# Side-chain replacements in an antibody against a clostridial helix-turn-helix protein

A phenylalanine near the end of a helix, with isoleucines and charged side chains around it, marked the site on a helix-turn-helix protein from Clostridium. The binder was an antibody Fv. All structures were computer models, and the binding outcomes were predicted from them rather than measured.

Target sequence: MLKMKLHIRLAEKRLTQKELAQITGIRLATISGYCNDNFKMISKEHLEILCKFFKCKISDLLEYEED

Starting binder: VH: QVQLVQSGAEVKKPGASVKVSCKAFGYTDTLLIIHWVRQAPGQGLEWVGWIVLKIGETNYAQKFQGRVTMTRDTSISTAYMELSRLRSDDTAVYYCARARRLESGFDIWGQGTMVTVSS VL: DIQMTQSPSSVSASVGDRVTIACRASESVSDYFNWYQQRPGKAPQLLIYAASNLYSGVPSRFSGSGSGTDFTLTINSLQPEDFATYYCQQGRLLTATFGGGTKLEIK

In silico complex, binder last:
Amino acid sequence: MLKMKLHIRLAEKRLTQKELAQITGIRLATISGYCNDNFKMISKEHLEILCKFFKCKISDLLEYEED
Amino acid sequence: QVQLVQSGAEVKKPGASVKVSCKAFGYTDTLLIIHWVRQAPGQGLEWVGWIVLKIGETNYAQKFQGRVTMTRDTSISTAYMELSRLRSDDTAVYYCARARRLESGFDIWGQGTMVTVSS
Amino acid sequence: DIQMTQSPSSVSASVGDRVTIACRASESVSDYFNWYQQRPGKAPQLLIYAASNLYSGVPSRFSGSGSGTDFTLTINSLQPEDFATYYCQQGRLLTATFGGGTKLEIK
């Protein structure tokens, strides 16, 4: 299954979801959805912003794991 | 009521470094985002980079990569910008400015710090 | 980097005139786009954020329009205090780039 790892990047930076929303301009509800695996779609723009902010690769945000 | 107050004017020789401070007053949110923007005499505005004070995260304009370092002291709500290996075309007023989000407009500006690089 | 081309570089106008300033981005910036006014010897001041929203305290004679790559600042019925330099700025992807500026002078 596809896993979103945004919560790990937040923990590494000691940021809350609310603070990340304030920093990036991404809505808090959307960030919460990414962190809690509550989404059907991911915005391309959001992935670009998050990779740039965390200075990370797409594989640091998304991982496909076989069950 | 939210104010940004910058350090005073600096005169430097080529090859030296300068460190400008920007202290925030009246700010009640722990999340403070400071951009640095410079303006050479008679010229336009040029973005240098940003720092998120809480975590020290930075991003620099490509032109300044390797010469600029942005730091902070959260205990006194102060951001710093250090520019190294100065040359005469670094002569400019250096502004700090607050943005509520990294992609938003800069709604609060410091008074500017004149940095003069001359031999 | 996204490049911002601002035109004209200067304009002469009279009090009461309508002035339009254009700014073009080298690639889409959506509405992550702002306008600033700078009076001589002063720090810039935010006029318009998110392409079309007036910042608090800005007179309604200022308006912004556009999205994507092409943006316009319009000043209706110029006042003496409006003679200043105007800058556009994009904020997409956690960067900022300013246009070259437009100096608005008294005719």
């Amino acid at each position: 299954m596809l896993k979103m790892k945004l919560h790990i990047r937040l923990a590494e930076k000691r940021l809350t979801q609310k603070e990340l929303a304030q920093i990036t301009g991404i809505r808090l509800a959307t960030i919460s959805g990414y962190c809690n695996d509550n989404f059907k779609m991911i915005s391309k723009e959001h992935l670009e912003i998050l990779c740039k902010f965390f200075k990370c690769k797409i594989s640091d945000l998304l991982e496909y794991e076989e069950d | 009521q939210v104010q940004l107050v910058q350090s005073g004017a600096e005169v430097k020789k080529p090859g030296a470094s300068v460190k400008v401070s920007c202290k925030a007053f009246g700010y009640t949110d722990t999340l403070l985002i400071i951009h640095w923007v410079r303006q050479a005499p008679g010229q336009g505005l040029e973005w240098v980079g940003w720092i998120v004070l809480k975590i020290g995260e930075t991003n620099y304009a490509q032109k300044f990569q390797g010469r600029v370092t942005m730091t902070r002291d959260t205990s006194i709500s102060t951001a710093y910008m250090e520019l190294s290996r100065l040359r005469s075309d670094d002569t400019a007023v250096y502004y700090c400015a607050r943005a509520r989000r990294l992609e938003s407009g800069f709604d609060i500006w410091g008074q500017g710090t004149m940095v003069t690089v001359s031999s | 980097d996204i490049q911002m081309t601002q035109s004209p570089s200067s304009v002469s106008a009279s009090v009461g005139d309508r002035v339009t300033i254009a700014c073009r981005a080298s690639e889409s910036v959506s509405d992550y786009f702002n306008w600033y006014q700078q009076r001589p010897g002063k720090a810039p001041q935010l006029l318009i954020y998110a392409a079309s929203n007036l910042y608090s305290g800005v007179p309604s004679r200022f308006s912004g329009s556009g999205s994507g790559t092409d943006f316009t600042l319009t000043i209706n019925s110029l006042q003496p205090e409006d003679f200043a330099t105007y800058y556009c700025q994009q904020g997409r992807l956690l960067t900022a780039t300013f246009g070259g500026g437009t100096k608005l002078e008294i005719k």

Numbering is sequential along each chain. At the start, heavy-chain Trp50, heavy-chain Leu102 and light-chain Leu94 surrounded that phenylalanine, target Phe53, while heavy-chain Leu31, Ile33 and Val52 met target Ile23. Each design was built on and compared with the best so far, called the working design.

Design 1. The heavy-chain Leu31→Thr + light-chain Leu94→Asp variant had lower predicted affinity than the starting binder. The threonine kept the leucine's contacts with target Glu19, Gln22 and Ile23 and added a hydrogen bond to Gln22. The aspartate retained target Lys52 but lost Ile49 and Phe53. A charge probably suited that nonpolar patch poorly, although neither replacement was tested alone.

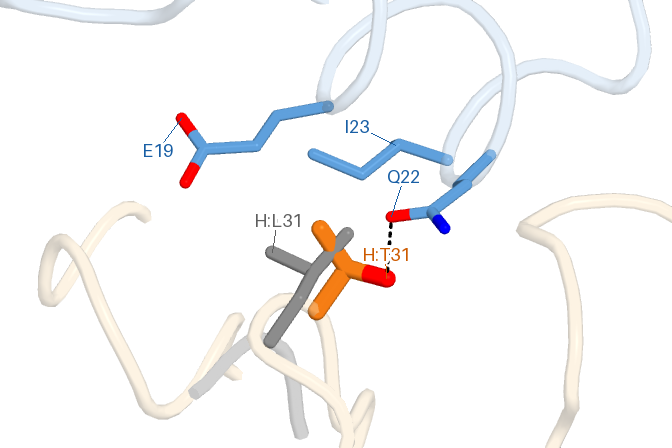
Heavy-chain Leu31→Thr beside target Glu19, Gln22 and Ile23, with the old side chain gray, the new one orange and target residues blue. Throughout, dashed lines are the polar contacts of just the one model drawn; a bond that most other predictions lack is treated as absent in the text.

Design 2. What heavy-chain Leu31→Asn + heavy-chain Thr58→Glu produced was weaker predicted binding. The asparagine traded packing against target Glu19, Gln22 and Ile23 for a hydrogen bond to Gln22. The glutamate kept a backbone hydrogen bond to target Lys55 and added a salt bridge there. These polar gains apparently did not repay the lost packing.

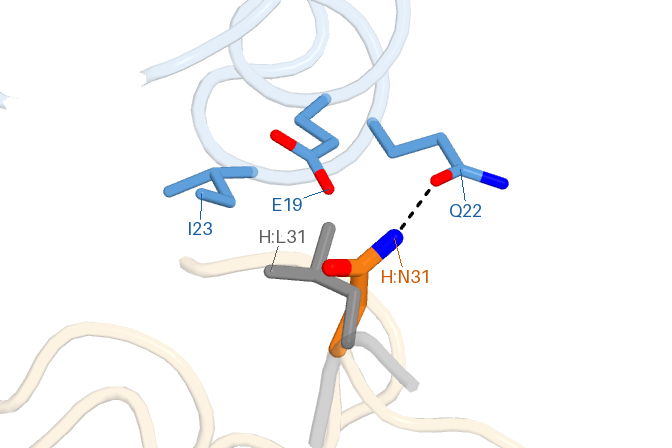
Heavy-chain Leu31→Asn with target Glu19, Gln22 and Ile23.

Design 3. With light-chain Arg92→Tyr, computed binding came out stronger. In CDR-L3, the arginine had formed a salt bridge with target Glu48, whereas the tyrosine only grazed target Glu45, so the contacts did not explain the gain. The replacement entered the working design.

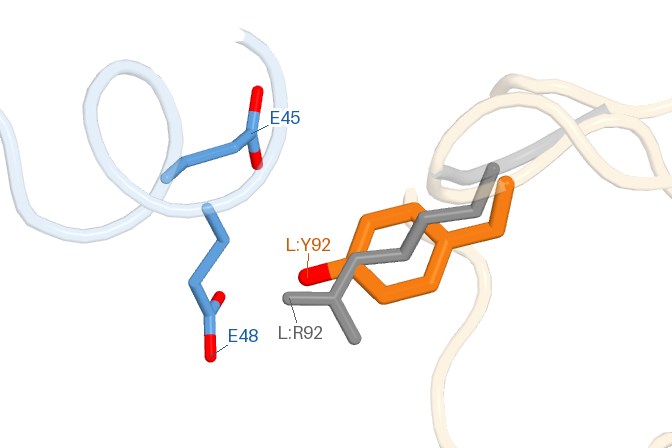
Light-chain Arg92→Tyr with target Glu45 and Glu48.

Design 4. Heavy-chain Lys54→Asp + heavy-chain Glu103→Asp made the antibody bind worse in the model. Heavy-chain position 54 lost its packing and salt bridge with target Glu19, which an aspartate might repel, while heavy-chain position 103 remained at the fringe. Elsewhere, heavy-chain Val52 left target Ile23, heavy-chain Ile55 left target Phe53, and light-chain Leu93 lost its backbone hydrogen bond to target Lys52.

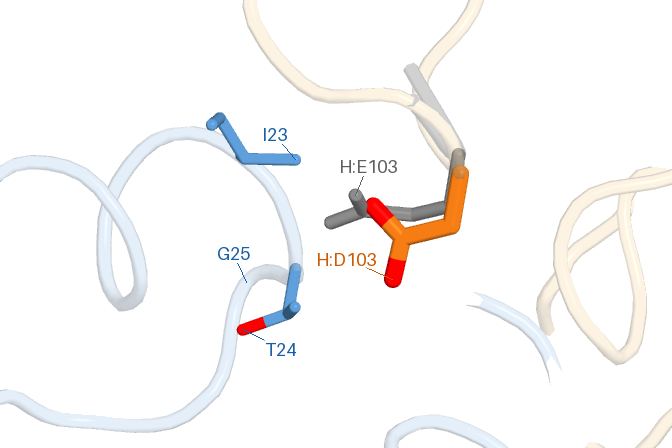
Heavy-chain Glu103→Asp with target Ile23, Thr24 and Gly25.

Design 5. The predicted affinity of the heavy-chain Leu31→Asp + light-chain Tyr92→Phe variant was far lower than the working design's. The phenylalanine rested against target Glu45, but the aspartate merely brushed target Gln22, perhaps disfavored by nearby Glu19. Heavy-chain Ile55 and Leu102 both lost target Phe53, and the backbone hydrogen bond between that leucine and target Ile23 disappeared, suggesting that the pair disturbed the center of the interface.

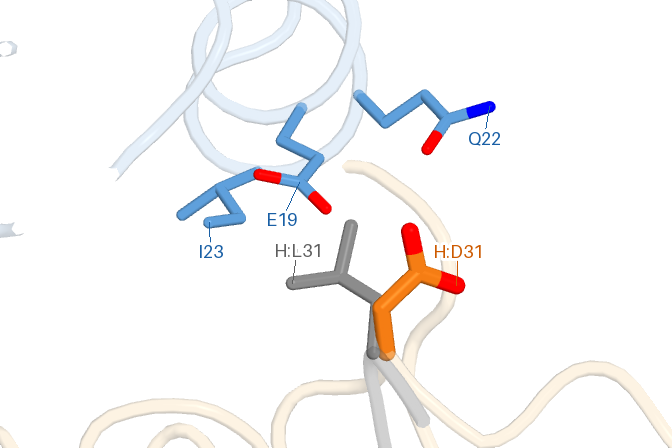
Heavy-chain Leu31→Asp with target Glu19, Gln22 and Ile23.

Design 6. Heavy-chain Leu31→Asn alone produced weaker modeled binding. The asparagine touched target Ile23 but no longer spanned Glu19 and Gln22. Isolated in this way, the replacement suggested that CDR-H1 needed leucine's larger nonpolar surface to cover this turn of the helix.

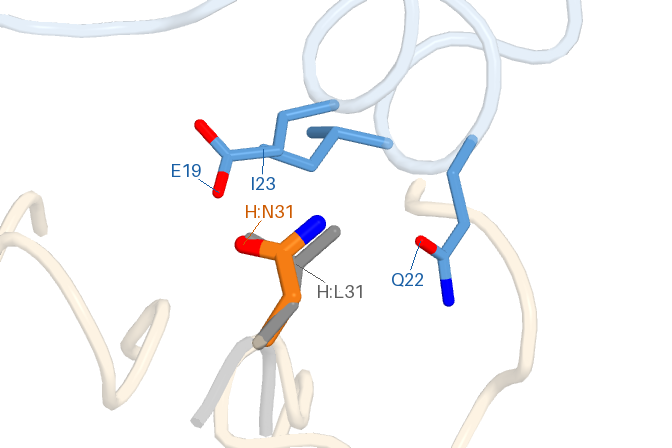
Heavy-chain Leu31→Asn beside target Glu19, Gln22 and Ile23.

Design 7. With heavy-chain Lys54→Tyr + heavy-chain Ile55→Phe, predicted binding came out far weaker. The tyrosine found no lasting contact in place of the salt bridge to target Glu19. The phenylalanine kept target Leu15 but exchanged Phe53 for Glu19, and heavy-chain Glu57 lost its salt bridge to target Lys55. Adjacent rings may have crowded CDR-H2, outweighing some new light-chain packing.

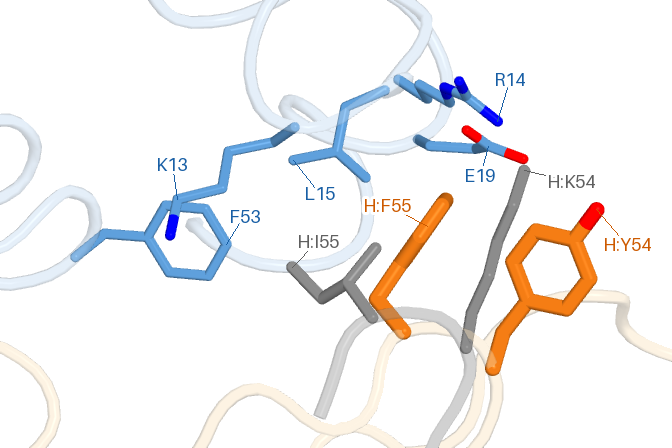
Heavy-chain Lys54→Tyr + heavy-chain Ile55→Phe with target Leu15, Glu19 and Phe53.

Design 8. Heavy-chain Leu31→Phe + light-chain Phe33→Leu was predicted to make the antibody bind worse. The new ring still covered target Glu19, Gln22 and Ile23, and light-chain position 33 had no stable target contact before or after. Light-chain Tyr92 even gained packing against target Glu45. The contacts left the decline unexplained.

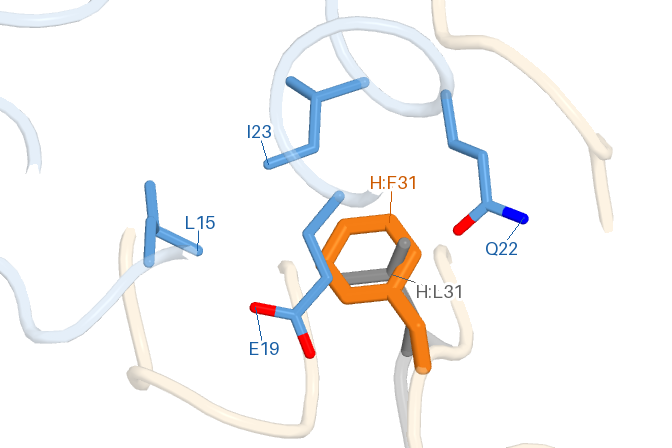
Heavy-chain Leu31→Phe with target Leu15, Glu19, Gln22 and Ile23.

Design 9. The heavy-chain Ile55→Val + heavy-chain Glu57→Gln variant had higher computed affinity. The valine kept target Leu15 and released Phe53. The glutamine gave up salt bridges to target Lys13 and Lys55 but stayed against Phe53, hydrogen bonding to its backbone and to Lys13. An amide can donate a hydrogen bond as a carboxylate cannot, which may have helped. Heavy-chain Thr58 added a hydrogen bond to target Lys55, and light-chain Tyr92 settled against target Glu45, taking over a hydrogen bond from light-chain Tyr32. Both replacements were carried forward, their separate contributions unknown.

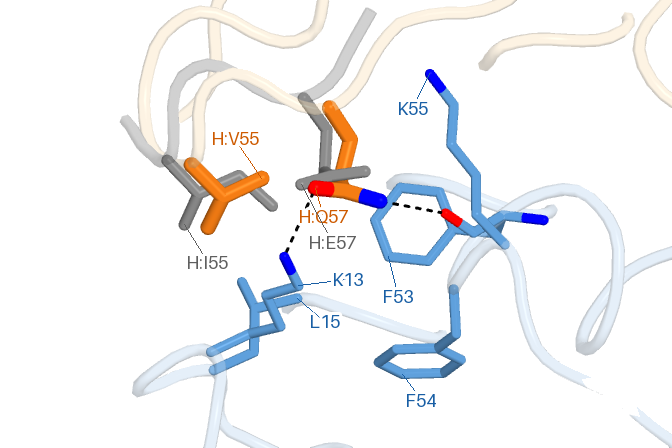
Heavy-chain Ile55→Val + heavy-chain Glu57→Gln with target Lys13, Leu15, Phe53 and Lys55.

Design 10. What heavy-chain Val55→Ser produced was far weaker predicted binding. Serine still touched target Leu15, so the contacts did not account for so large a loss. A hydroxyl was plausibly a poor substitute for a compact nonpolar branch beside a leucine.

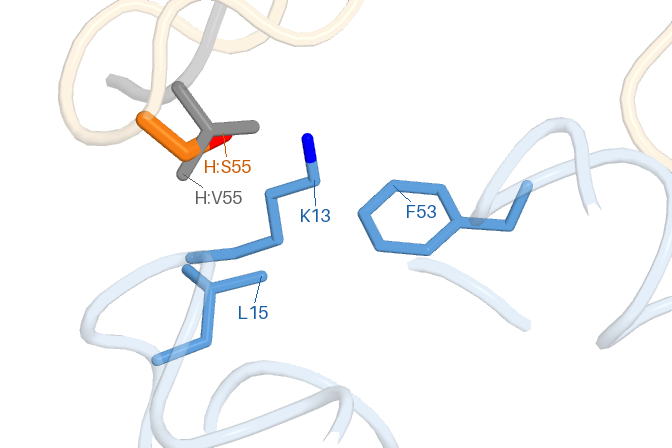
Heavy-chain Val55→Ser with target Lys13, Leu15 and Phe53.

Design 11. With heavy-chain Leu31→Ser, modeled binding came out weaker. Serine scarcely reached target Gln22 and lost Glu19 and Ile23, again suggesting inadequate coverage of the helix. Heavy-chain Trp50 also left target Phe53, although heavy-chain Ile33 and Arg101 gained packing.

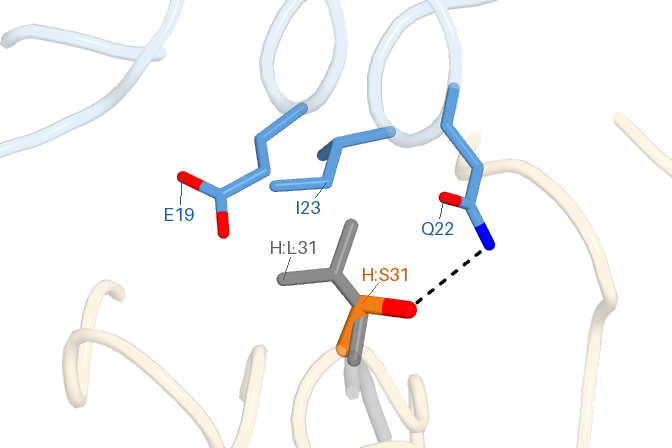
Heavy-chain Leu31→Ser with target Glu19, Gln22 and Ile23.

Design 12. Heavy-chain Glu103→Met made the antibody bind better in the model. This CDR-H3 glutamate had only skimmed target Ile23, Thr24 and Gly25. Methionine instead lay against target Ile49, its flexible nonpolar chain probably extending the hydrophobic center, and heavy-chain Ile33 regained target Ile23. The replacement joined the working design.

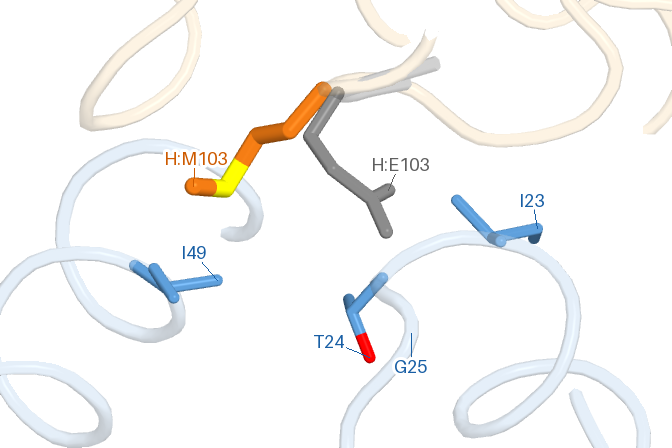
Heavy-chain Glu103→Met with target Ile23, Thr24, Gly25 and Ile49.

Design 13. The predicted affinity of the heavy-chain Gln57→Trp + light-chain Tyr92→Lys variant was far lower. Tryptophan lay against target Lys13, Phe53 and Phe54 without the glutamine's hydrogen bonds, and the new lysine lost hold of target Glu45. Heavy-chain Thr58 also lost a hydrogen bond to target Lys55. Added bulk apparently could not compensate, though either replacement might have dominated.

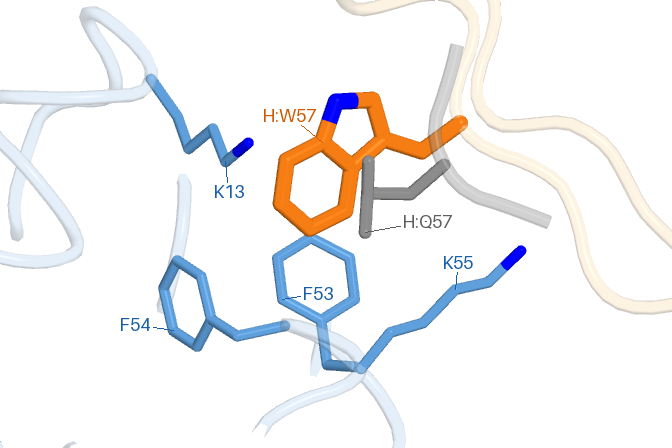
Heavy-chain Gln57→Trp with target Lys13, Phe53, Phe54 and Lys55.

Design 14. Light-chain Leu93→Gln produced weaker computed binding. Glutamine preserved the packing against target Glu48 and the backbone hydrogen bond to target Lys52, adding a hydrogen bond to the former and packing against the latter. The hydrogen bond to target Glu45 passed from light-chain Tyr92 to light-chain Tyr32. Stripping water from the amide may have cost more than its contacts returned.

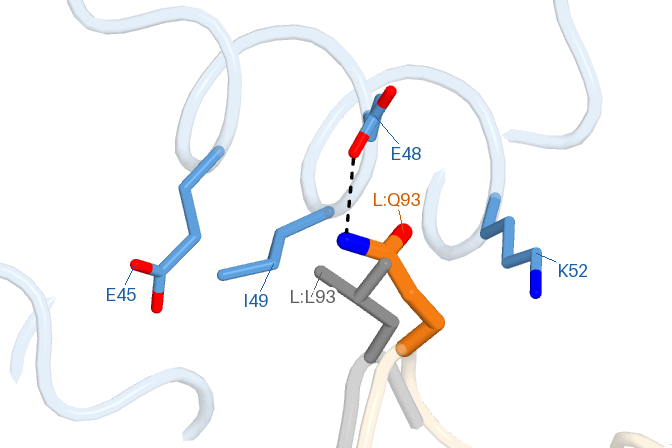
Light-chain Leu93→Gln with target Glu45, Glu48 and Lys52.

Design 15. With light-chain Leu93→Tyr, predicted binding came out weaker. Tyrosine kept the leucine's contacts and hydrogen bonded to target Glu48, while target Glu45 changed partners as in the previous design. An extra bond to a glutamate, which water can also satisfy, apparently offered little.

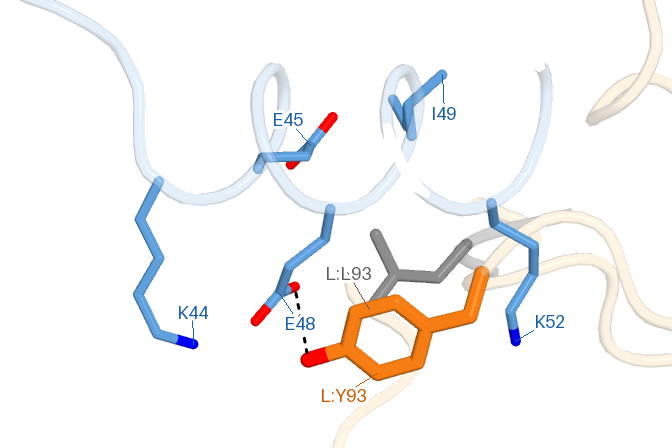
Light-chain Leu93→Tyr with target Glu45, Glu48 and Lys52.

Design 16. Heavy-chain Thr58→Gln left the antibody binding about as well in the model. The side-chain hydrogen bond to target Lys55 vanished while the backbone one remained, suggesting that the hydroxyl contributed little. The working design kept threonine.

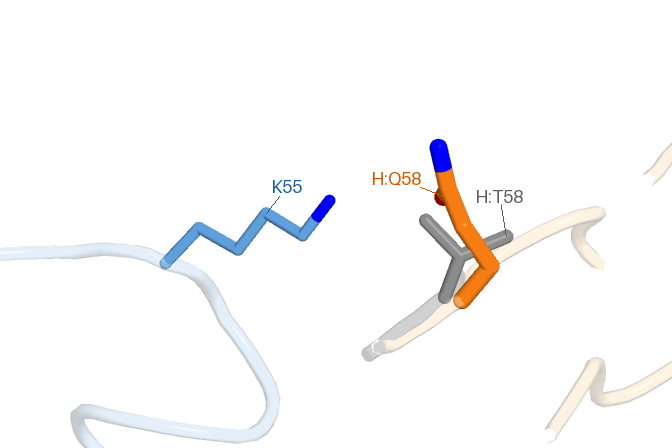
Heavy-chain Thr58→Gln with target Lys55.

Design 17. The light-chain Leu93→Arg variant had lower predicted affinity. Arginine retained the leucine's contacts and added a salt bridge to target Glu48. This time target Glu45 did not change partners, so that switch could not explain all the losses here. The cost of partly burying a polar group was a more consistent explanation.

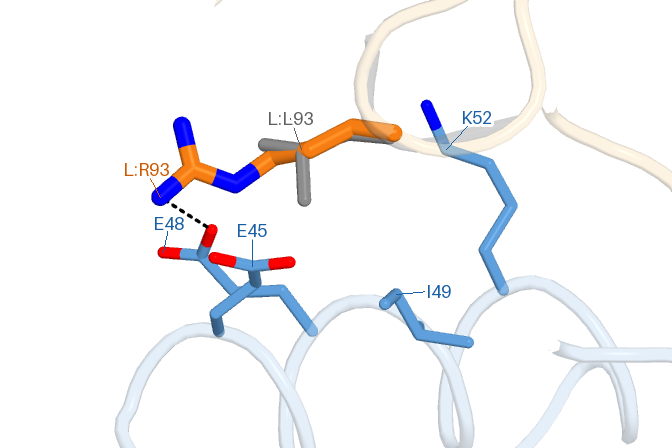
Light-chain Leu93→Arg with target Glu45, Glu48 and Lys52.

Design 12 was the best overall, predicted to bind far better than the start. It carried light-chain Arg92→Tyr + heavy-chain Ile55→Val + heavy-chain Glu57→Gln + heavy-chain Glu103→Met.

Final binder: VH: QVQLVQSGAEVKKPGASVKVSCKAFGYTDTLLIIHWVRQAPGQGLEWVGWIVLKVGQTNYAQKFQGRVTMTRDTSISTAYMELSRLRSDDTAVYYCARARRLMSGFDIWGQGTMVTVSS VL: DIQMTQSPSSVSASVGDRVTIACRASESVSDYFNWYQQRPGKAPQLLIYAASNLYSGVPSRFSGSGSGTDFTLTINSLQPEDFATYYCQQGYLLTATFGGGTKLEIK

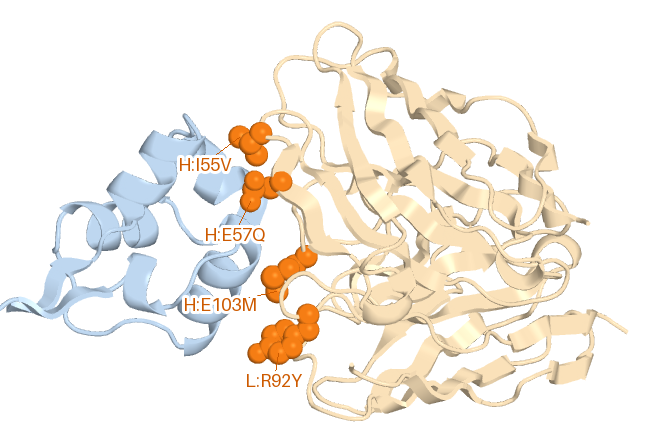
The whole final complex, with the target pale blue, the binder pale orange and side chains that differ from the start as orange spheres.

The predictions favored a nonpolar center over target Ile23, Ile49 and Phe53, supplied by heavy-chain Leu31 and Met103 and light-chain Leu94, together with heavy-chain Ile33, Trp50, Val52 and Leu102, which were never varied. Around it, they favored a compact hydrophobe at heavy-chain 55, leucine at light-chain 93, and tyrosine at light-chain 92 facing target Glu45. Paired replacements also supported heavy-chain Lys54 opposite target Glu19 and a neutral amide at heavy-chain 57. Heavy-chain 58 appeared to work mainly through its backbone.

The predictions disfavored small polar side chains at heavy-chain 31 and 55 and polar ones at light-chain 93. On less direct evidence, they also disfavored added aromatic bulk in CDR-H2 and aspartate at heavy-chain 54 or light-chain 94. No design that traded an interface leucine for a new hydrogen bond or salt bridge improved predicted binding.